# Mutating a minibinder against MmarC5_0742

The target was the UPF0254 protein MmarC5_0742 from Methanococcus maripaludis.

Target sequence: MISVATAECFTHGKIGIKIHKMACGYRELEKDPNYGIINGNVFVMASMFLPSKKGIESILNVKLPEPDYVFKYSKAYTQENDILVAKMVANALKNKLKCNIAISSTAGVGKGAVCILTDNNEYVFTSDVYGDLIKGENILKRQTNGLNKSFDTFVEILKKEYGLK

Starting binder sequence: PSEELEKEVMELMEELREKFGAQVDDIRDENGEISGISVRSKTMVWYIAKDKDGKFEIWNPFPFEKKYRKELEEALEIGEKIVEKLNQ

Predicted starting complex, target first:
Amino acid sequence: MISVATAECFTHGKIGIKIHKMACGYRELEKDPNYGIINGNVFVMASMFLPSKKGIESILNVKLPEPDYVFKYSKAYTQENDILVAKMVANALKNKLKCNIAISSTAGVGKGAVCILTDNNEYVFTSDVYGDLIKGENILKRQTNGLNKSFDTFVEILKKEYGLK
Amino acid sequence: PSEELEKEVMELMEELREKFGAQVDDIRDENGEISGISVRSKTMVWYIAKDKDGKFEIWNPFPFEKKYRKELEEALEIGEKIVEKLNQ
């Protein structure tokens, strides 16, 4: 059984929760075409919403760059630093939990970044939606797009790398 | 950021790929300048990133097992050359 953990900022832990609901056989998701790929093949070790630099560093024992922007106690980065931070967080998560698949997400100003790190490959991508956490622009659209794209990418990785249908 | 300096950095990145079988990615800002580098192989992961003052340094070096610590140290020698060039 493939173990999964997530450390999410802009997707609010929703990637891991969606995977978990299907992995556990939640009846409301039985008609999702991806249900059979996940149910019985995957389990979620942890799904974490980690919006702050201090929280991430304390829980994952990783050093993150100084934020480019501050939004209350939440970190916010530029596009290039979101990419770098997503890589750092996914790697630290996998190193700490020894899961097969680690997923990180973060988005400040830009399209954000998601890293899906498996035992064999590192996949880094952005949402399709430009947003700005500081100005409050496109936050929910970017979150929804990022969640859907991350989940679809996760399913494709299960098919391609793990030979699941 | 001179073209010759960037070429030297890219050559050192290629050295990491060849000697360690590493995936080495440069991350670039909106002006096209290197803002970070990630290095990951079967034995190690580490990064080059800026500190709060904008100076590049080695970040989060991690050998996946204790037996890879010497290999990591060898790779980090190349990493320090990259850091030196990026900070010029």

All structures and outcomes described here were predicted by computation, not measured.

## 1. Mutant I27Y, R28N, S38Q

In the starting binder, I27 lay against target E80, I83 and L84, R28 grazed E80, and S38 hydrogen-bonded to target K87. When I27Y, R28N and S38Q were introduced, predicted binding weakened, and the starting design remained the parent.

Y27 and Q38 both hydrogen-bonded to target K87, Q38 also bonded to E122, and the N28 backbone bonded to E80. These extra bonds may not have repaid the cost of fitting larger polar groups into the interface.

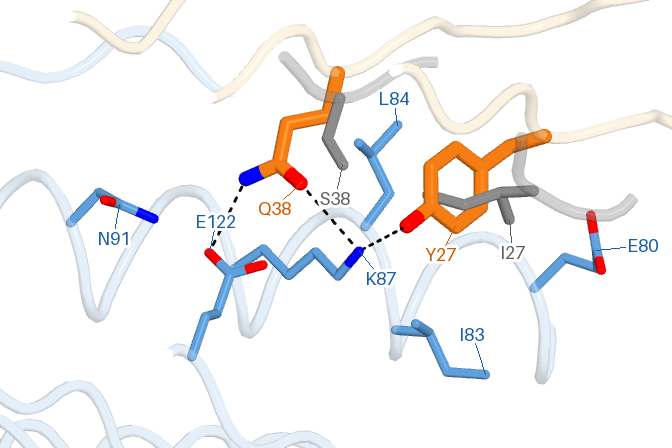
I27Y and S38Q near target E80, I83, L84, K87 and E122, with old side chains gray, new ones orange and target residues blue. In every panel, a dashed line is a polar contact in that particular model; the text follows the consensus of the predictions, so the two can differ.

## 2. Mutant R40K, V45N, W59V

Binder R40 hydrogen-bonded to target N91 and touched L117, V45 skirted N91 and N95, and W59 covered target K63, L64, P65 and M88. The computed outcome of R40K, V45N and W59V was a greatly destabilized complex, so the parent stayed.

The mutant could not be placed reliably on the target. Valine probably covered too little of the tryptophan's patch, although either accompanying mutation could have contributed.

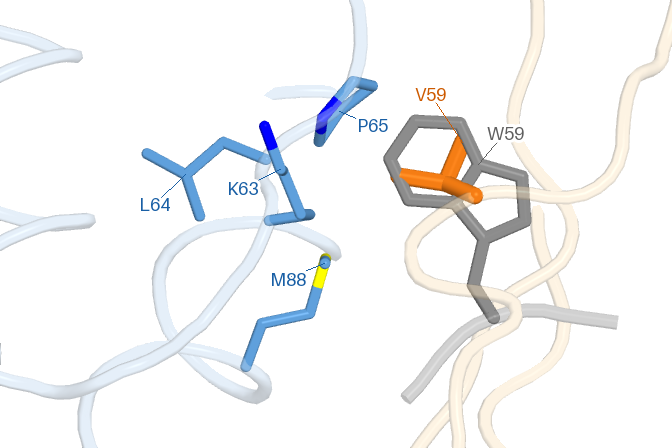
W59V with target K63, L64, P65 and M88.

## 3. Mutant V9I, M10E, R40K

V9 and M10, in the binder's first helix, had no lasting target contact, whereas R40 met target N91 and L117. In silico, V9I, M10E and R40K sharply lowered affinity and were discarded.

K40 kept both of arginine's contacts, so these did not explain the loss. Lysine may have substituted poorly for the broad guanidinium group, or the helix mutations may have disturbed the fold.

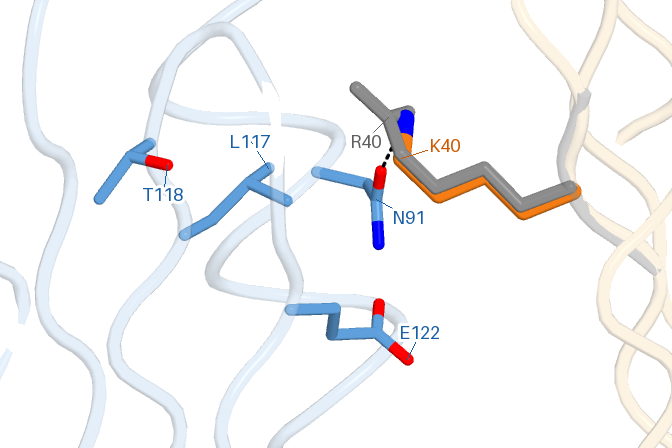
R40K with target N91, L117, T118 and E122.

## 4. Mutant D29N, W59L

Binder loop residue D29 rested on target E80, and W59, on the fourth strand, spanned target K63 to P65 and M88. Introducing D29N and W59L left predicted binding about the same, and the parent was retained.

N29 still touched E80, while L59 reached only M88. New contacts from binder K52 to target E66 and binder N60 to target V62 may have offset the lost coverage.

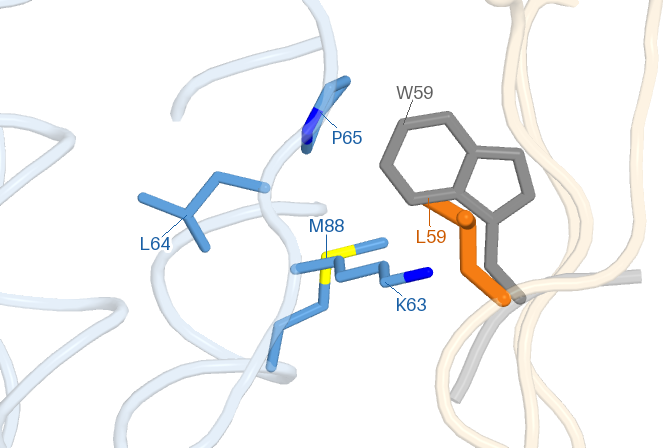
W59L with target K63, L64, P65 and M88.

## 5. Mutant Y47W, N60R

Y47, on the binder's third strand, packed against target K87 and M88 and hydrogen-bonded to N91 and the K87 backbone. Binder N60 bonded to the backbone of target K63. Once Y47W and N60R were made, modelled recognition deteriorated severely, and neither was kept.

No dependable binding arrangement emerged. Backbone hydrogen bonds demand close, precise placement, which the bulkier replacements probably could not provide.

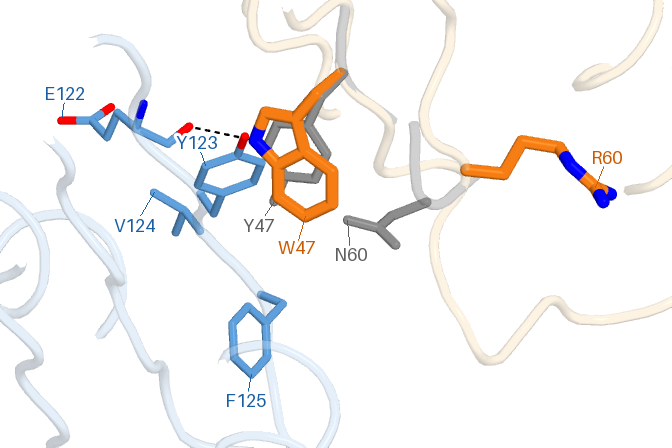
Y47W and N60R, with the old binder overlaid on the new pose, near target E122, Y123, V124 and F125.

## 6. Mutant I27F, Y47F

Binder I27 and Y47 both lay along a target helix, with the tyrosine bonding to N91 and the K87 backbone. Given I27F and Y47F, the binder was predicted to bind far worse, and the parent stood.

Its position on the target became uncertain. Phenylalanine lacks tyrosine's hydroxyl, suggesting that those hydrogen bonds mattered, but crowding by F27 was also plausible.

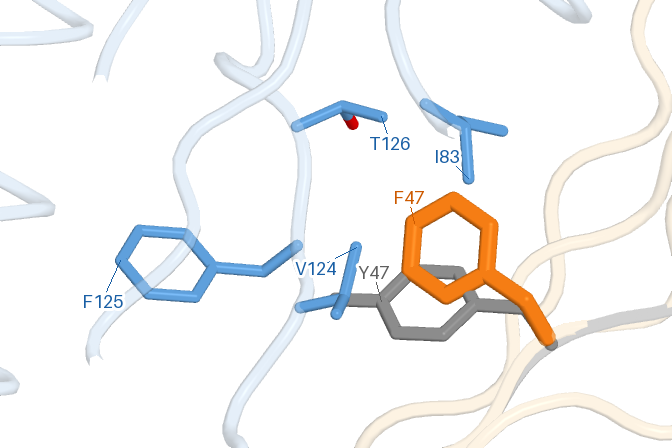
Y47F, with the old binder overlaid on the new pose, near target I83, V124, F125 and T126.

## 7. Mutant F62R

Binder loop residue F62 leaned on target N95. When F62R was introduced, predicted binding improved, and this mutant became the parent.

R62 still lay against N95, so no new contact explained the gain. Arginine offers a long stem for packing and a water-compatible tip, which probably suited this polar site better than a phenyl ring.

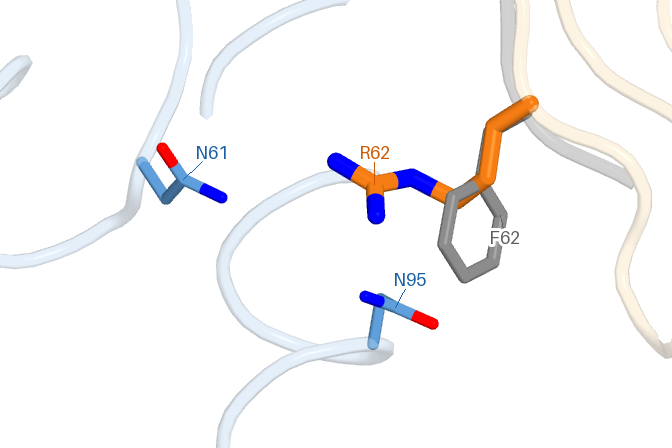
F62R with target N61 and N95.

## 8. Mutant S35A, W59Y

S35, on the binder's second strand, scarcely reached target E80, while W59 covered target K63, L64, P65 and M88. The computed outcome of S35A and W59Y was a more stable complex, and both were carried forward.

A35 settled against E80, Y59 preserved the tryptophan's contacts, and binder R62 gained a hydrogen bond to target N95. Closer packing by alanine or a better fit of the smaller ring could have helped, but their effects were not separated.

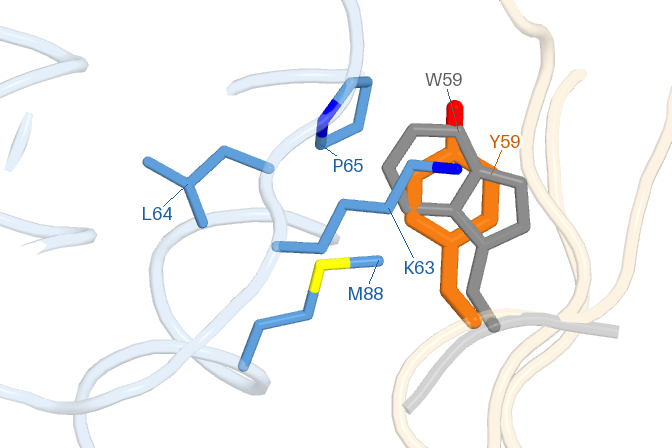
W59Y with target K63, L64, P65 and M88.

## 9. Mutant R17K, Q88S

Neither R17, in the binder's first helix, nor its terminal Q88 held a target contact. In silico, R17K and Q88S did not appreciably alter affinity, and the parent stayed.

Both replacements remained off the interface. Binder R62 lost its hydrogen bond to target N95 and some packing shifted, suggesting that these details could vary at little cost.

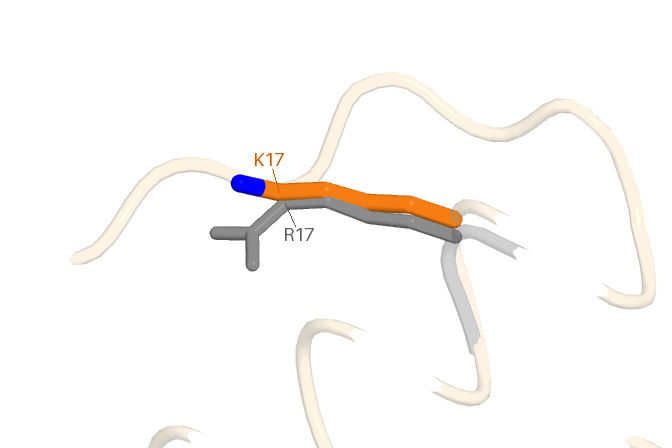
R17K, with no target residue close enough to draw.

## 10. Mutant P1M, R17K, Q88S

Binder P1, like R17 and Q88, did not engage the target. Introducing P1M, R17K and Q88S left predicted binding intact, and they were not adopted.

No contacts changed, consistent with the chain ends contributing little to recognition.

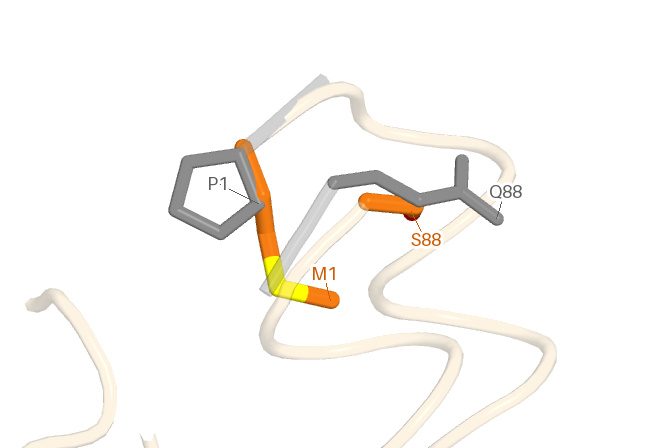
P1M and Q88S, with no target residue close enough to draw.

## 11. Mutant R17K, W46F, Q88S

Binder W46 neighboured Y47 on the third strand but, like R17 and Q88, lacked a persistent target contact. With R17K, W46F and Q88S made, modelled recognition improved slightly, and all three entered the parent.

None of the new residues engaged the target. Because R17K and Q88S had been neutral in mutant 9, the small gain pointed to W46F. Adjacent strand residues face opposite ways, so F46 may have adjusted packing behind the binding surface.

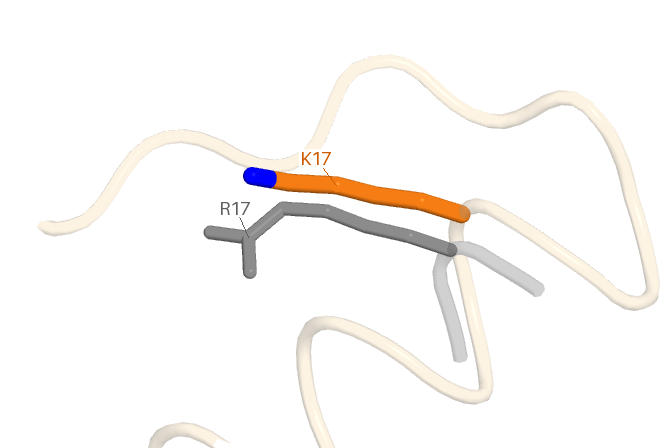
R17K, with no target residue near enough to show.

## 12. Mutant D29N, Y59W, R62F

Binder D29 touched the similarly charged target E80, Y59 covered the patch around target P65, and R62 lay on target N95 near the positive K98. Given D29N and the reversions Y59W and R62F, the binder was expected to bind slightly worse, so the parent remained.

Packing at these positions persisted, and both like-charge pairings disappeared. Any relief was apparently outweighed, plausibly by losing the arginine favored in mutant 7.

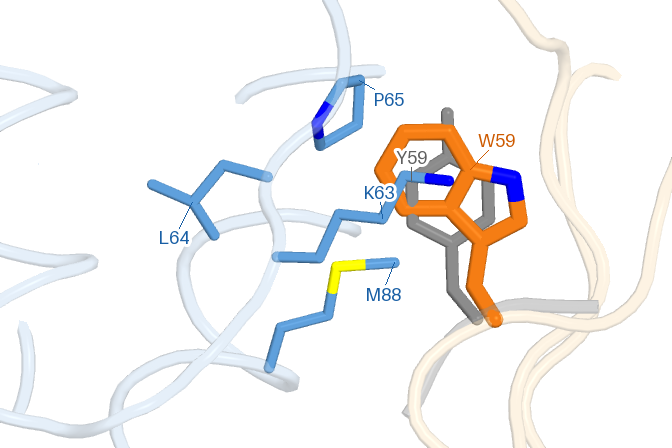
Y59W with target K63, L64, P65 and M88.

## 13. Mutant I27Y, Y47W, N60D

Binder I27 now touched target E80, I83, L84 and K87, while Y47 and N60 bonded to the target backbone at K87 and K63. When I27Y, Y47W and N60D were introduced, predicted binding weakened greatly, and the mutant was dropped.

Y27 hydrogen-bonded to target K87, W47 lay on L84, M88 and N91, and D60 shifted to V62. Both backbone hydrogen bonds vanished, a likely cause of the decline.

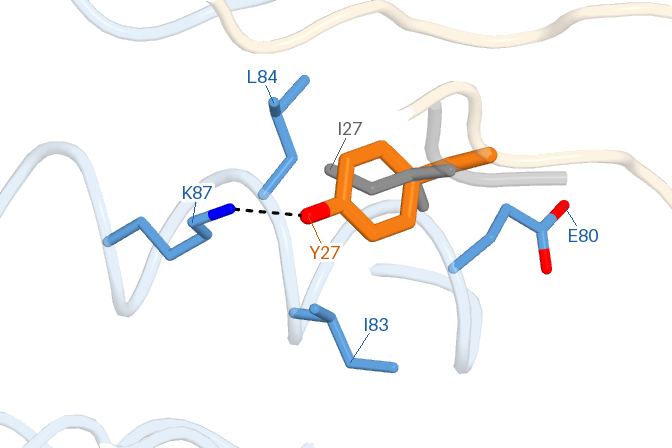
I27Y with target E80, I83, L84 and K87.

## 14. Mutant D29I, G36D, S38Y

Binder D29 touched target E80, G36 just brushed L84, and S38 bonded to K87. The computed outcome of D29I, G36D and S38Y was a much less stable complex, leaving the parent in place.

I29 stayed on target E80, D36 pressed against L84, and Y38 packed on K87 but bonded to E122 instead. A carboxylate against leucine was probably costly, and added bulk may explain why binder I27 lost target I83 and K87.

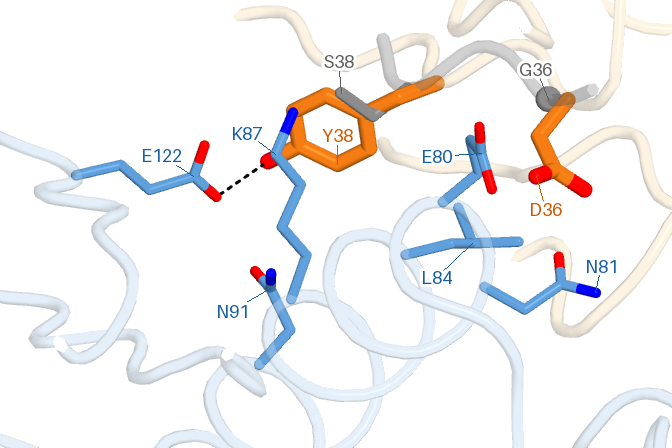
S38Y and G36D near target E80, L84, K87 and E122.

## 15. Mutant E6D, Q23K, E65K

Binder E6 and E65 lay off the interface, and Q23 only grazed target E122. In silico, E6D, Q23K and E65K left affinity essentially unaltered and were not retained.

K23 hardly reached E122 either. Opposite charges so loosely associated were probably screened by water.

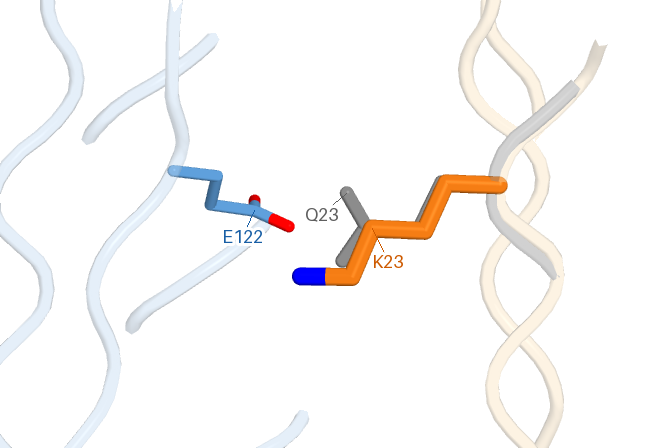
Q23K with target E122.

## 16. Mutant R40S, R62Q

Binder R40 engaged target N91 and L117, and R62 rested on N95. Introducing R40S and R62Q lowered predicted binding, so both arginines stayed.

Q62 hydrogen-bonded to target N95, but S40 lost touch with the target. Serine was probably too short to replace R40, although the change at position 62 may have shared the cost.

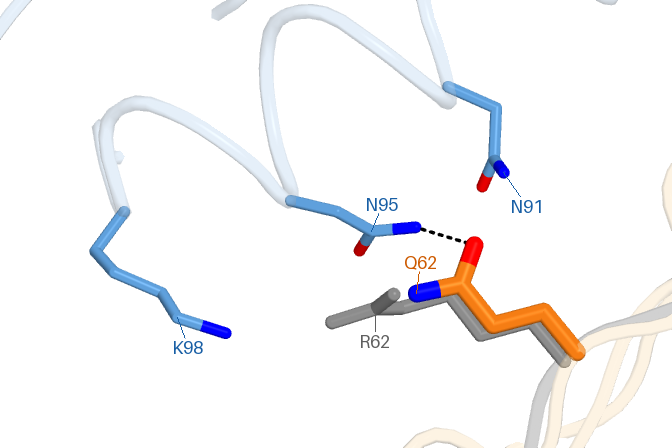
R62Q with target N91, N95 and K98.

## 17. Mutant P1M, Q23K, E65K

Of binder P1, Q23 and E65, only Q23 approached the target, at E122. After P1M, Q23K and E65K were made, modelled recognition continued much as before, and the parent was kept.

K23 remained marginal. Binder R40 gained a salt bridge to target E122, but this added no evident benefit, perhaps because pairing charges also costs hydration.

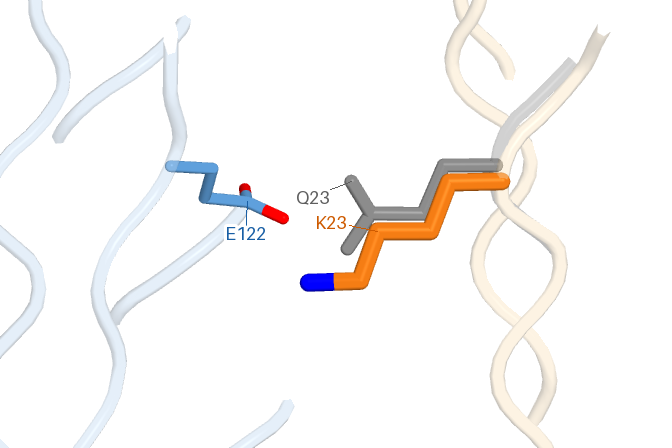
Q23K beside target E122.

## 18. Mutant D25Y, R40L, A49F

Binder D25 formed a salt bridge with target K87, R40 bonded to N91, and A49 sat at the fringe of target P65, L84 and M88. Given D25Y, R40L and A49F, the binder was predicted to bind far worse, and the mutations were rejected.

Y25 lost the salt bridge, and L40 touched target E122 without bonding to N91. F49 reached target P65, N81 and L84, while binder I27 lost most of its packing. The ring may have wedged the surfaces apart, compounding the polar losses.

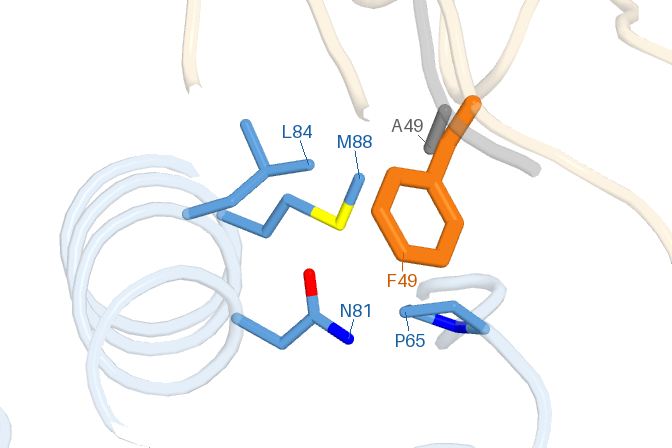
A49F with target P65, N81, L84 and M88.

## The resulting design and what the target favors

The best design was mutant 11, carrying R17K, S35A, W46F, W59Y, F62R and Q88S. It was predicted to bind far better than the start, with a confidently modelled interface.

Final binder sequence: PSEELEKEVMELMEELKEKFGAQVDDIRDENGEIAGISVRSKTMVFYIAKDKDGKFEIYNPRPFEKKYRKELEEALEIGEKIVEKLNS

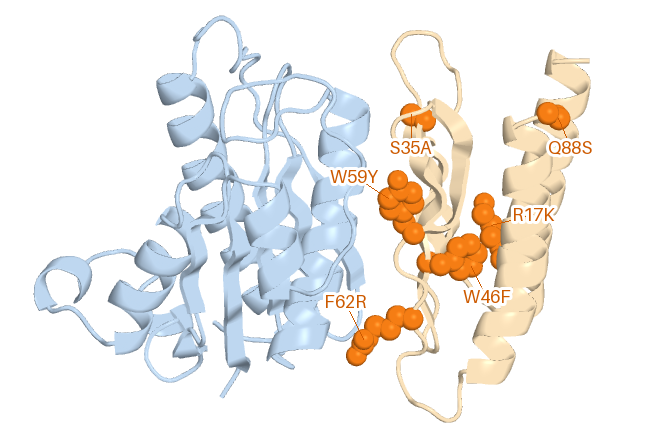
The final complex, with the target pale blue, the binder pale orange and side chains that differ from the start as orange spheres.

The predictions favored a binder sheet fitted closely against the target helix running through E80, L84, K87 and N91. Target K87 was held by an acid at binder position 25, a small hydroxyl side chain at 38 and a tyrosine at 47 that reached its backbone. Compact binder residues I27, A35, G36 and A49 lined this surface, while the long R40 reached target N91 and L117.

Against the target loop from K63 to P65, the favored binder offered a salt bridge from E57, a backbone hydrogen bond from N60 and a sizeable packing residue at 59. Tyrosine filled that place in the best design, though tryptophan and leucine were tolerated. Beside target N95, arginine was favored over phenylalanine at binder position 62.

The predictions disfavored mutants that replaced binder R40, Y47 or N60, or added bulk at 25, 27, 36, 38 or 49, even when new contacts formed. Those mutations came in groups, so each individual warning remains an inference.